Engineer: A helix-borne tryptophan, with an arginine one turn away, marks this site on 7-cyano-7-deazaguanine synthase from a Candidatus Aminicenantes bacterium.

The target sequence: MKSPAAVVLFSGGLDSTTALYWALERFGSAAALTFSYEQTHGVEVEAARRVAAHVGVEWRLLNLPLGGWVKSALVGDGKEIPESLADSRKTSSVPPTYVPFRNGIFLSLAAAWAESRQIFHLVTGFNRIDTPDYPDTTMEFAARMEAAINAGTAVRQMRRRFQIHLPLVKLSKKMIVQLGLYLGADYSRSISCYRGGEVPCRRCASCESRFQAFAQLGLEDPLVTRLKKEGRYELGIGG

The starting nanobody, numbered sequentially rather than by an antibody scheme: EVQLVESGGGVVQPGGSLRLSCVASRISISRNDMAWYRQTPGNQRDWLATIVTDGIIAYADSVKGRFTVSRDNAKNTVYLQMNSLRPEDTALYYCRDEFNDYWGQGTLVTVSS

The predicted pose of the binder on its target:
Amino acid sequence: MKSPAAVVLFSGGLDSTTALYWALERFGSAAALTFSYEQTHGVEVEAARRVAAHVGVEWRLLNLPLGGWVKSALVGDGKEIPESLADSRKTSSVPPTYVPFRNGIFLSLAAAWAESRQIFHLVTGFNRIDTPDYPDTTMEFAARMEAAINAGTAVRQMRRRFQIHLPLVKLSKKMIVQLGLYLGADYSRSISCYRGGEVPCRRCASCESRFQAFAQLGLEDPLVTRLKKEGRYELGIGG
Amino acid sequence: EVQLVESGGGVVQPGGSLRLSCVASRISISRNDMAWYRQTPGNQRDWLATIVTDGIIAYADSVKGRFTVSRDNAKNTVYLQMNSLRPEDTALYYCRDEFNDYWGQGTLVTVSS
Repeated sequence: MKSPAAVVLFSGGLDSTTALYWALERFGSAAALTFSYEQTHGVEVEAARRVAAHVGVEWRLLNLPLGGWVKSALVGDGKEIPESLADSRKTSSVPPTYVPFRNGIFLSLAAAWAESRQIFHLVTGFNRIDTPDYPDTTMEFAARMEAAINAGTAVRQMRRRFQIHLPLVKLSKKMIVQLGLYLGADYSRSISCYRGGEVPCRRCASCESRFQAFAQLGLEDPLVTRLKKEGRYELGIGG
Repeated sequence: EVQLVESGGGVVQPGGSLRLSCVASRISISRNDMAWYRQTPGNQRDWLATIVTDGIIAYADSVKGRFTVSRDNAKNTVYLQMNSLRPEDTALYYCRDEFNDYWGQGTLVTVSS
């Protein structure tokens, strides 16, 4: 059985789906690692599972008990999800949807799992739009995590080196969609809404960014197209 | 073993143009994410542009519209066409294979009147 060449941090959203397809094209094989914490909605986990099954990659889900001791709108602490990226910036330099050190936790667990499998490539969906607002999505953060992982794992004795890949970090959301379409990604089932619903709320920063990306390309979002065909999008607009 | 070699640097007047080349040996770069950076003395390397595919190229705001990245797969070469050069573009220019994390040695560009 062929071992995967890379581990992809895979949420089932637009960015991580693009990163998965990038990893498959560049490495030839990958495993997808999905993290669920108490406030993660089953729709995103199911979307992640379906995409991984469709492309034929190994998929692993890890459940994390974050809701009991970290605070964020995404972990159910009573904060409201902002309707736009601009709205989140009006209240602080760190959005209320920031889950403290989430990607540090994820990268640490991914590195442990990857090391146990002798996989030394980690792939993220970190991108340019999120970077100003989320300190755990920056190139500098990733570089320092890479250094820590290499210092704290047995790779030096193995004469190997972990590398964290950020293929999307310099790309606009429009370019991310262009890349995914070039790679054959199916976005019709990718879920990006911070509220976790399959029907986009059109009010959170993630929904706004995704809408703008497809609009800039002159395309309708395949998720919206599918929901319209299923008779489910008109209800979402009314909300 | 694997080498990235930049060339095409030199002295040019403000408003002028230069084309930098980055030739790879012992590795194909035709499918790799390739980037250009520059560095002035005492400063960190500044990212300029990344080519992900031939049709998807990201540019830093400071060079957008003036610099163009292209790739010639037959020559295993990435180019940086620099137009409308300014004195602040004076730097050591590096290419990088982002996928394999290889750097070239750099080529010096000097823009002076």

Where does it sit?

Analyst: Every structure here is a prediction, and every verdict on binding is computed from those structures, not measured. The binder's CDR1 forms salt bridges with the target's Glu25 and Arg26. CDR2 lies along the target helix bearing Met175, Leu179 and Tyr182, while Phe99 in CDR3 rests against the target's Trp22, Arg26 and Phe27.

Engineer: What happens with binder changes Ile56 to Arg, Asn100 to Glu and Asp101 to Gly?

Analyst: That mutant ranks far lower, with no reliable placement. Ile56 in CDR2 normally covers the target's Met175, Gln178 and Leu179, a mostly oily patch that may reject a charge. In CDR3, Asp101 also gives up its salt bridge to target Arg161, so blame cannot be assigned.

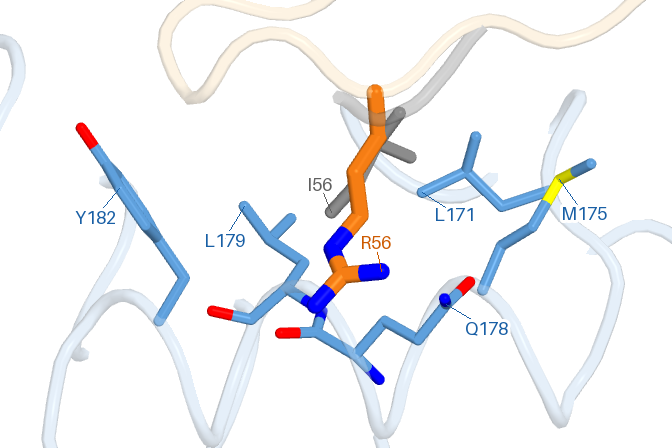
Ile56 to Arg, overlaid on the parent pose near target Met175, Gln178 and Leu179, with the old side chain gray, the new orange and target residues blue. Dashes in these pictures mark polar contacts in a single prediction; some don't hold up in repeat predictions, and the text doesn't count them.

Engineer: And Val52 to Leu, in CDR2?

Analyst: It is predicted to be very harmful. Valine touches the target's Leu179 and hydrogen-bonds through backbone to Arg26. Leucine is also hydrophobic but yields no dependable pose, so shape may matter.

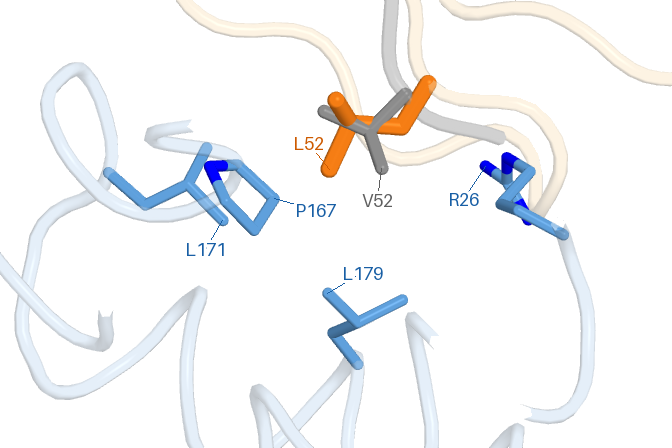
Val52 to Leu, overlaid on the parent pose beside target Arg26 and Leu179.

Engineer: What about Val52 to Gly?

Analyst: This ranks much lower too, again without a trustworthy pose. Glycine has no side chain to offer target Leu179 and may loosen the loop.

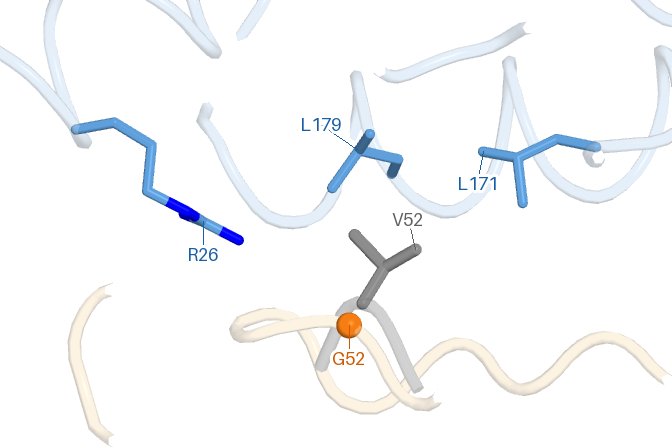
Val52 to Gly, overlaid on the parent pose near target Arg26 and Leu179.

Engineer: How does Phe99 to Trp fare?

Analyst: The mutant ranks lower. Its backbone bond to target Gln163 survives, but the packing against Trp22, Arg26 and Phe27 goes, suggesting the larger ring fits poorly. The salt bridge to target Arg161 also disappears, and new bonds from the binder's Tyr37 and Glu98 to target Lys170 do not compensate.

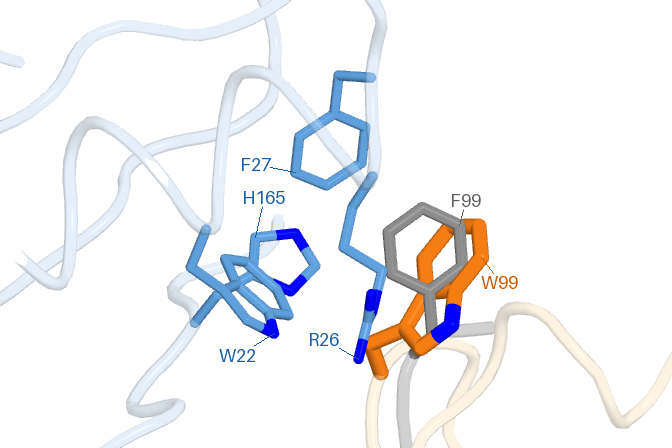
Phe99 to Trp, with target Trp22, Arg26 and Phe27.

Engineer: And Thr50 to Ser, in CDR2?

Analyst: A harmful change, by prediction. Threonine only grazes target Lys170, whereas serine meets Met175 in a different pose. The lost methyl may help seat the nanobody, though the contacts do not establish that.

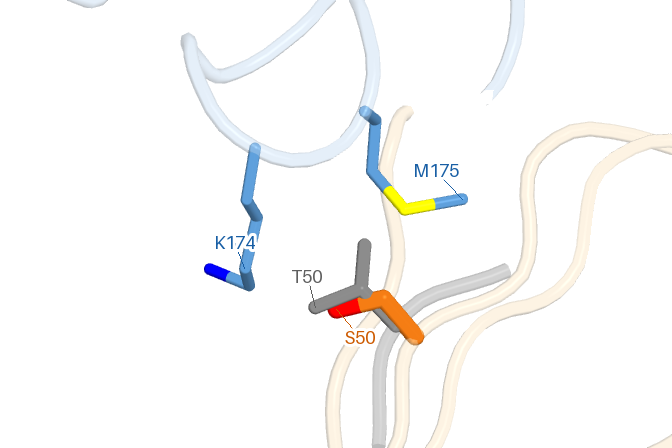
Thr50 to Ser near target Lys174 and Met175, with the old binder overlaid on the new pose.

Engineer: What of Ser30 to Gly, Asp33 to Glu and Asp101 to Asn?

Analyst: Together they rank higher and become the parent sequence. In CDR1, Glu33 keeps the salt bridge to target Arg26 and adds packing and a hydrogen bond with Trp22, plausibly through its longer reach. Position 30 has no lasting contact either way, and Asn101 trades the bridge to target Arg161 for a brush with Gln163. This mutant alone cannot apportion credit.

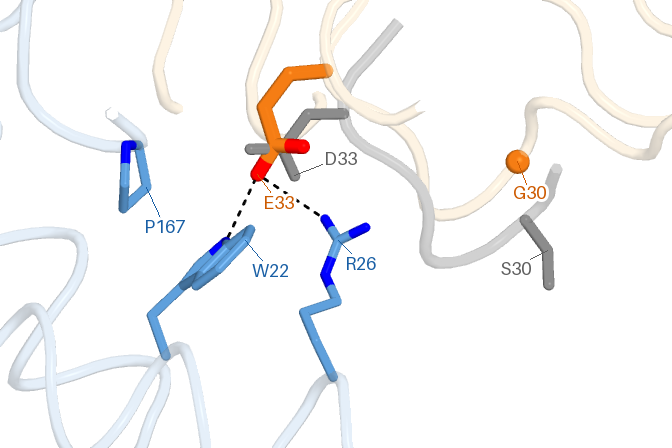
Asp33 to Glu and Ser30 to Gly, with target Trp22 and Arg26.

Engineer: How about Ala58 to Gly, in CDR2?

Analyst: That ranks far below the parent. Alanine nestles against target Lys170 and Met175, while glycine hardly reaches Met175. The binder's Ile56 loses Met175 too, and its Asp61 loses a salt bridge to target Arg128. One methyl seems to steady several contacts.

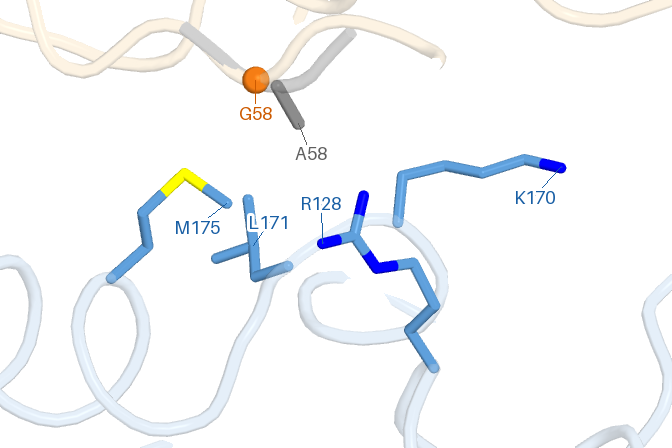
Ala58 to Gly, with target Arg128, Lys170 and Met175.

Engineer: And Asp54 to Ala, in the same loop?

Analyst: It is predicted to be helpful and joins the parent sequence. Aspartate has no steady partner, but alanine lies against target Tyr182, whose ring probably prefers a methyl to a charge. The binder's Tyr59 gains a backbone hydrogen bond with target Arg128, although Val52 leaves Leu179.

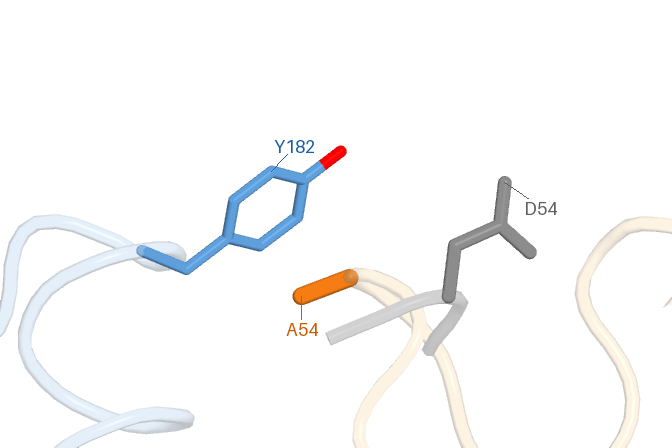
Asp54 to Ala beside target Tyr182, with the old binder overlaid on the new pose.

Engineer: What do Arg31 to Gly, Thr50 to Val and Val52 to Pro do?

Analyst: They rank much lower, and the pose becomes uncertain. Glycine cannot replace Arg31's salt bridge from CDR1 to target Glu25, valine removes a hydroxyl beside target Lys170, and proline constrains the CDR2 backbone. Any could contribute.

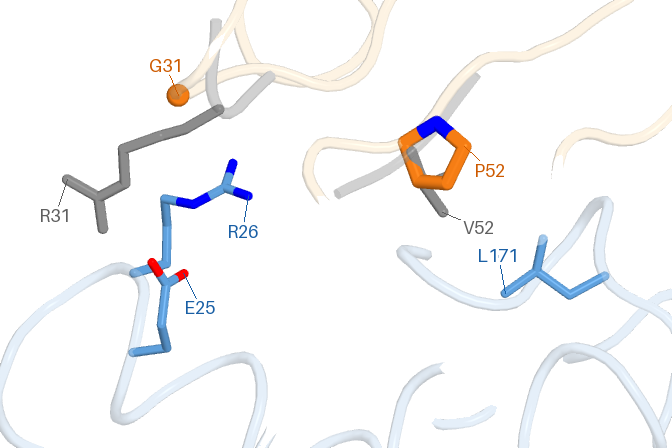
Arg31 to Gly and Val52 to Pro, overlaid on the parent pose near target Glu25, Arg26 and Leu171.

Engineer: And Val52 to Phe, Ala54 to Tyr and Ile56 to Val?

Analyst: The set is predicted to be very harmful, with no convincing placement. Two new rings may crowd CDR2, while valine offers less surface to target Met175, Gln178 and Leu179.

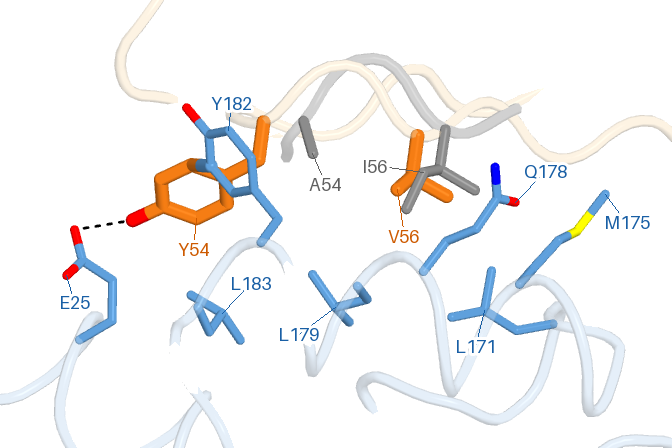
Ile56 to Val and Ala54 to Tyr, with target Met175, Leu179 and Tyr182.

Engineer: What about Val52 to Phe alone?

Analyst: It ranks far lower. The ring packs against target Leu171, which valine merely skims, so the local contacts do not explain the drop.

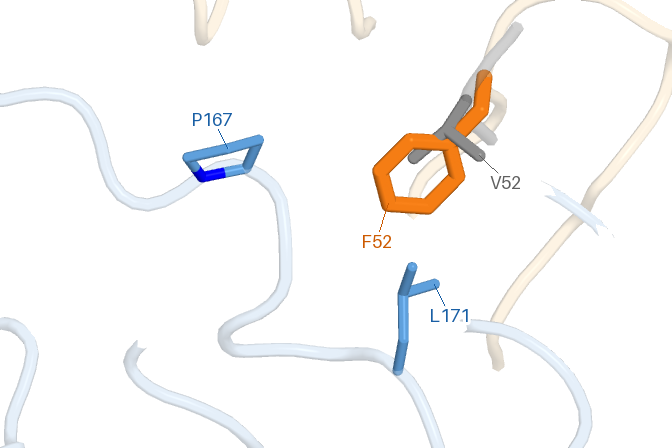
Val52 to Phe, with target Pro167 and Leu171.

Engineer: And Ala58 to Ile?

Analyst: This too is predicted to be strongly harmful, and no reliable pose emerges. In the parent's arrangement, alanine's spot against target Lys170 and Met175 may be too tight for a branched side chain.

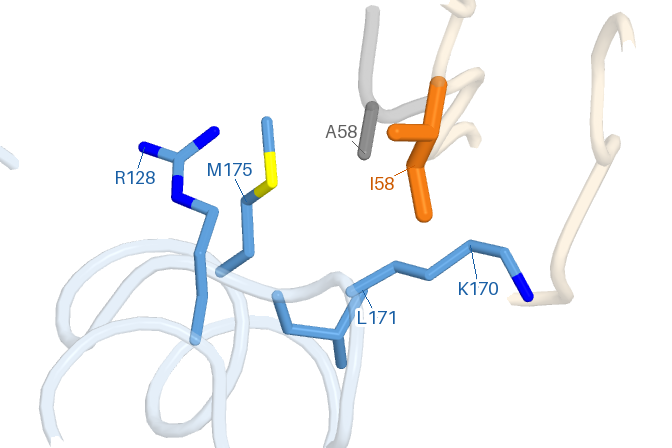
Ala58 to Ile, with target Lys170, Leu171 and Met175.

Engineer: How do Arg31 to Gly, Ile57 to Glu and Asn101 to Phe fare?

Analyst: They rank lower. Gly31 retains the backbone bond to target Arg26 but loses both links to Glu25, and the binder's Ala58 leaves target Lys170. Position 57 in CDR2 only brushes target Met175 either way, while Phe101 gains packing on Gln163. The losses apparently outweigh that gain.

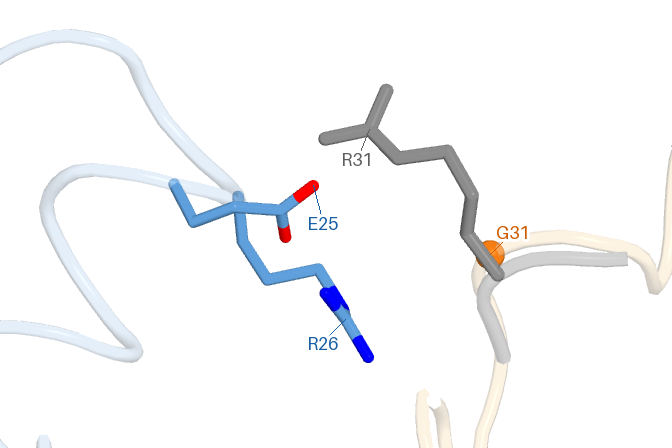
Arg31 to Gly, with target Glu25 and Arg26.

Engineer: What if Glu33 goes back to Asp?

Analyst: That is predicted to be harmful. The shorter acid loses target Trp22 and Arg26 and just grazes Pro167, suggesting that this pose needs glutamate's extra carbon.

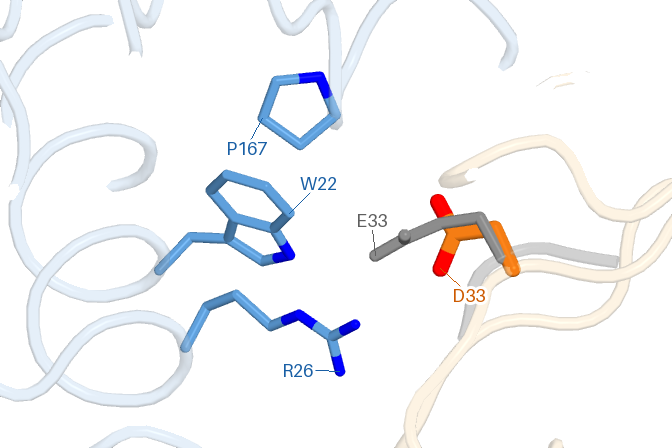
Glu33 to Asp, with target Trp22, Arg26 and Pro167.

Engineer: And Glu33 to Asp with Ala54 to Ser and Asn101 to Asp?

Analyst: This mutant ranks far lower. Asp33 again misses target Trp22 and Arg26, Ser54 still meets Tyr182, and Asp101 finds no stable partner. The binder's Arg31 also lets go of target Glu25, so CDR1 seems to lose its hold at two points.

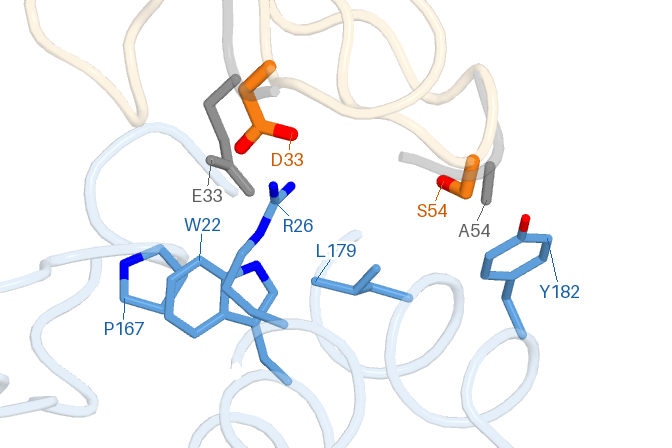
Glu33 to Asp and Ala54 to Ser, with target Trp22, Arg26 and Tyr182.

Engineer: And Glu33 to Asp with Val52 to Phe and Ala58 to Ile?

Analyst: The combination ranks higher and becomes the parent sequence, although each change alone is predicted to be harmful. The pose shifts. Phe52 now packs against target Trp22 and Leu179, and Ile58 against Leu171, Met175 and Leu179. Asp33 hydrogen-bonds to target Trp22 but lacks the Arg26 salt bridge.

In the binder's framework, Trp47 gains target Leu171 and Met175, and Tyr37 gains Lys170. Arg31 loses target Glu25, and Ile56 loses Met175. The shift probably makes room for the larger side chains, whose hydrophobic contact repays those losses.

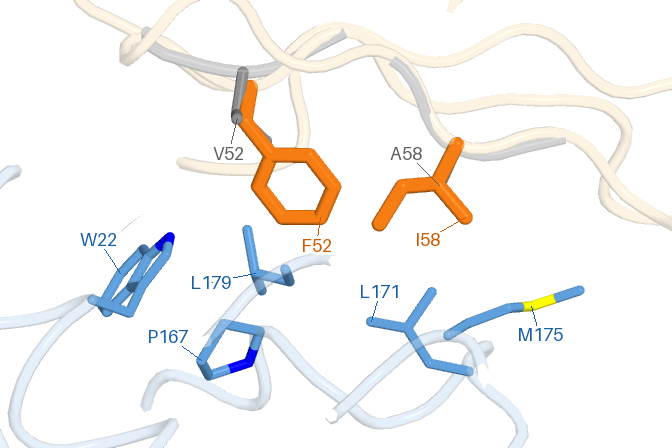
Ala58 to Ile and Val52 to Phe near target Trp22, Leu171, Met175 and Leu179, with the old binder overlaid on the new pose.

Engineer: Which design is best overall?

Analyst: That one, which ranks far higher than the start and has a confidently predicted interface. It carries Gly30, Phe52, Ala54, Ile58 and Asn101, with the original Asp33 restored.

Its sequence: EVQLVESGGGVVQPGGSLRLSCVASRISIGRNDMAWYRQTPGNQRDWLATIFTAGIIIYADSVKGRFTVSRDNAKNTVYLQMNSLRPEDTALYYCRDEFNNYWGQGTLVTVSS

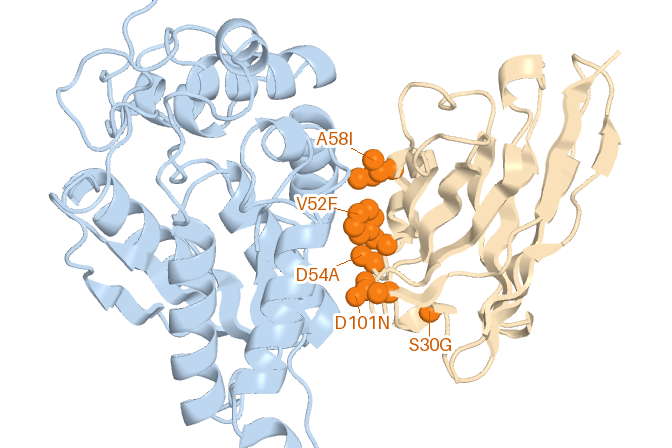
The final complex, with the target pale blue, the binder pale orange and side chains that differ from the start as orange spheres.

Engineer: So what does this target want from a binder?

Analyst: The predictions favor hydrophobic cover over the target's Trp22, Leu171, Met175, Leu179 and Tyr182. The binder supplies it with Phe52 and Ile58 together, Ile56, a small uncharged residue at 54 and framework Trp47. They also favor Phe99 against target Arg26 and Phe27, and an acid at 33 that reaches target Trp22: glutamate in the earlier pose, aspartate in the shifted one.

Judging from the earlier poses, avoid glycine at binder positions 52 and 58, serine at 50, aspartate at 54 and tryptophan at 99. Avoid enlarging 52 or 58 in isolation too, since bulk there is favored only in the combination that shifts the pose.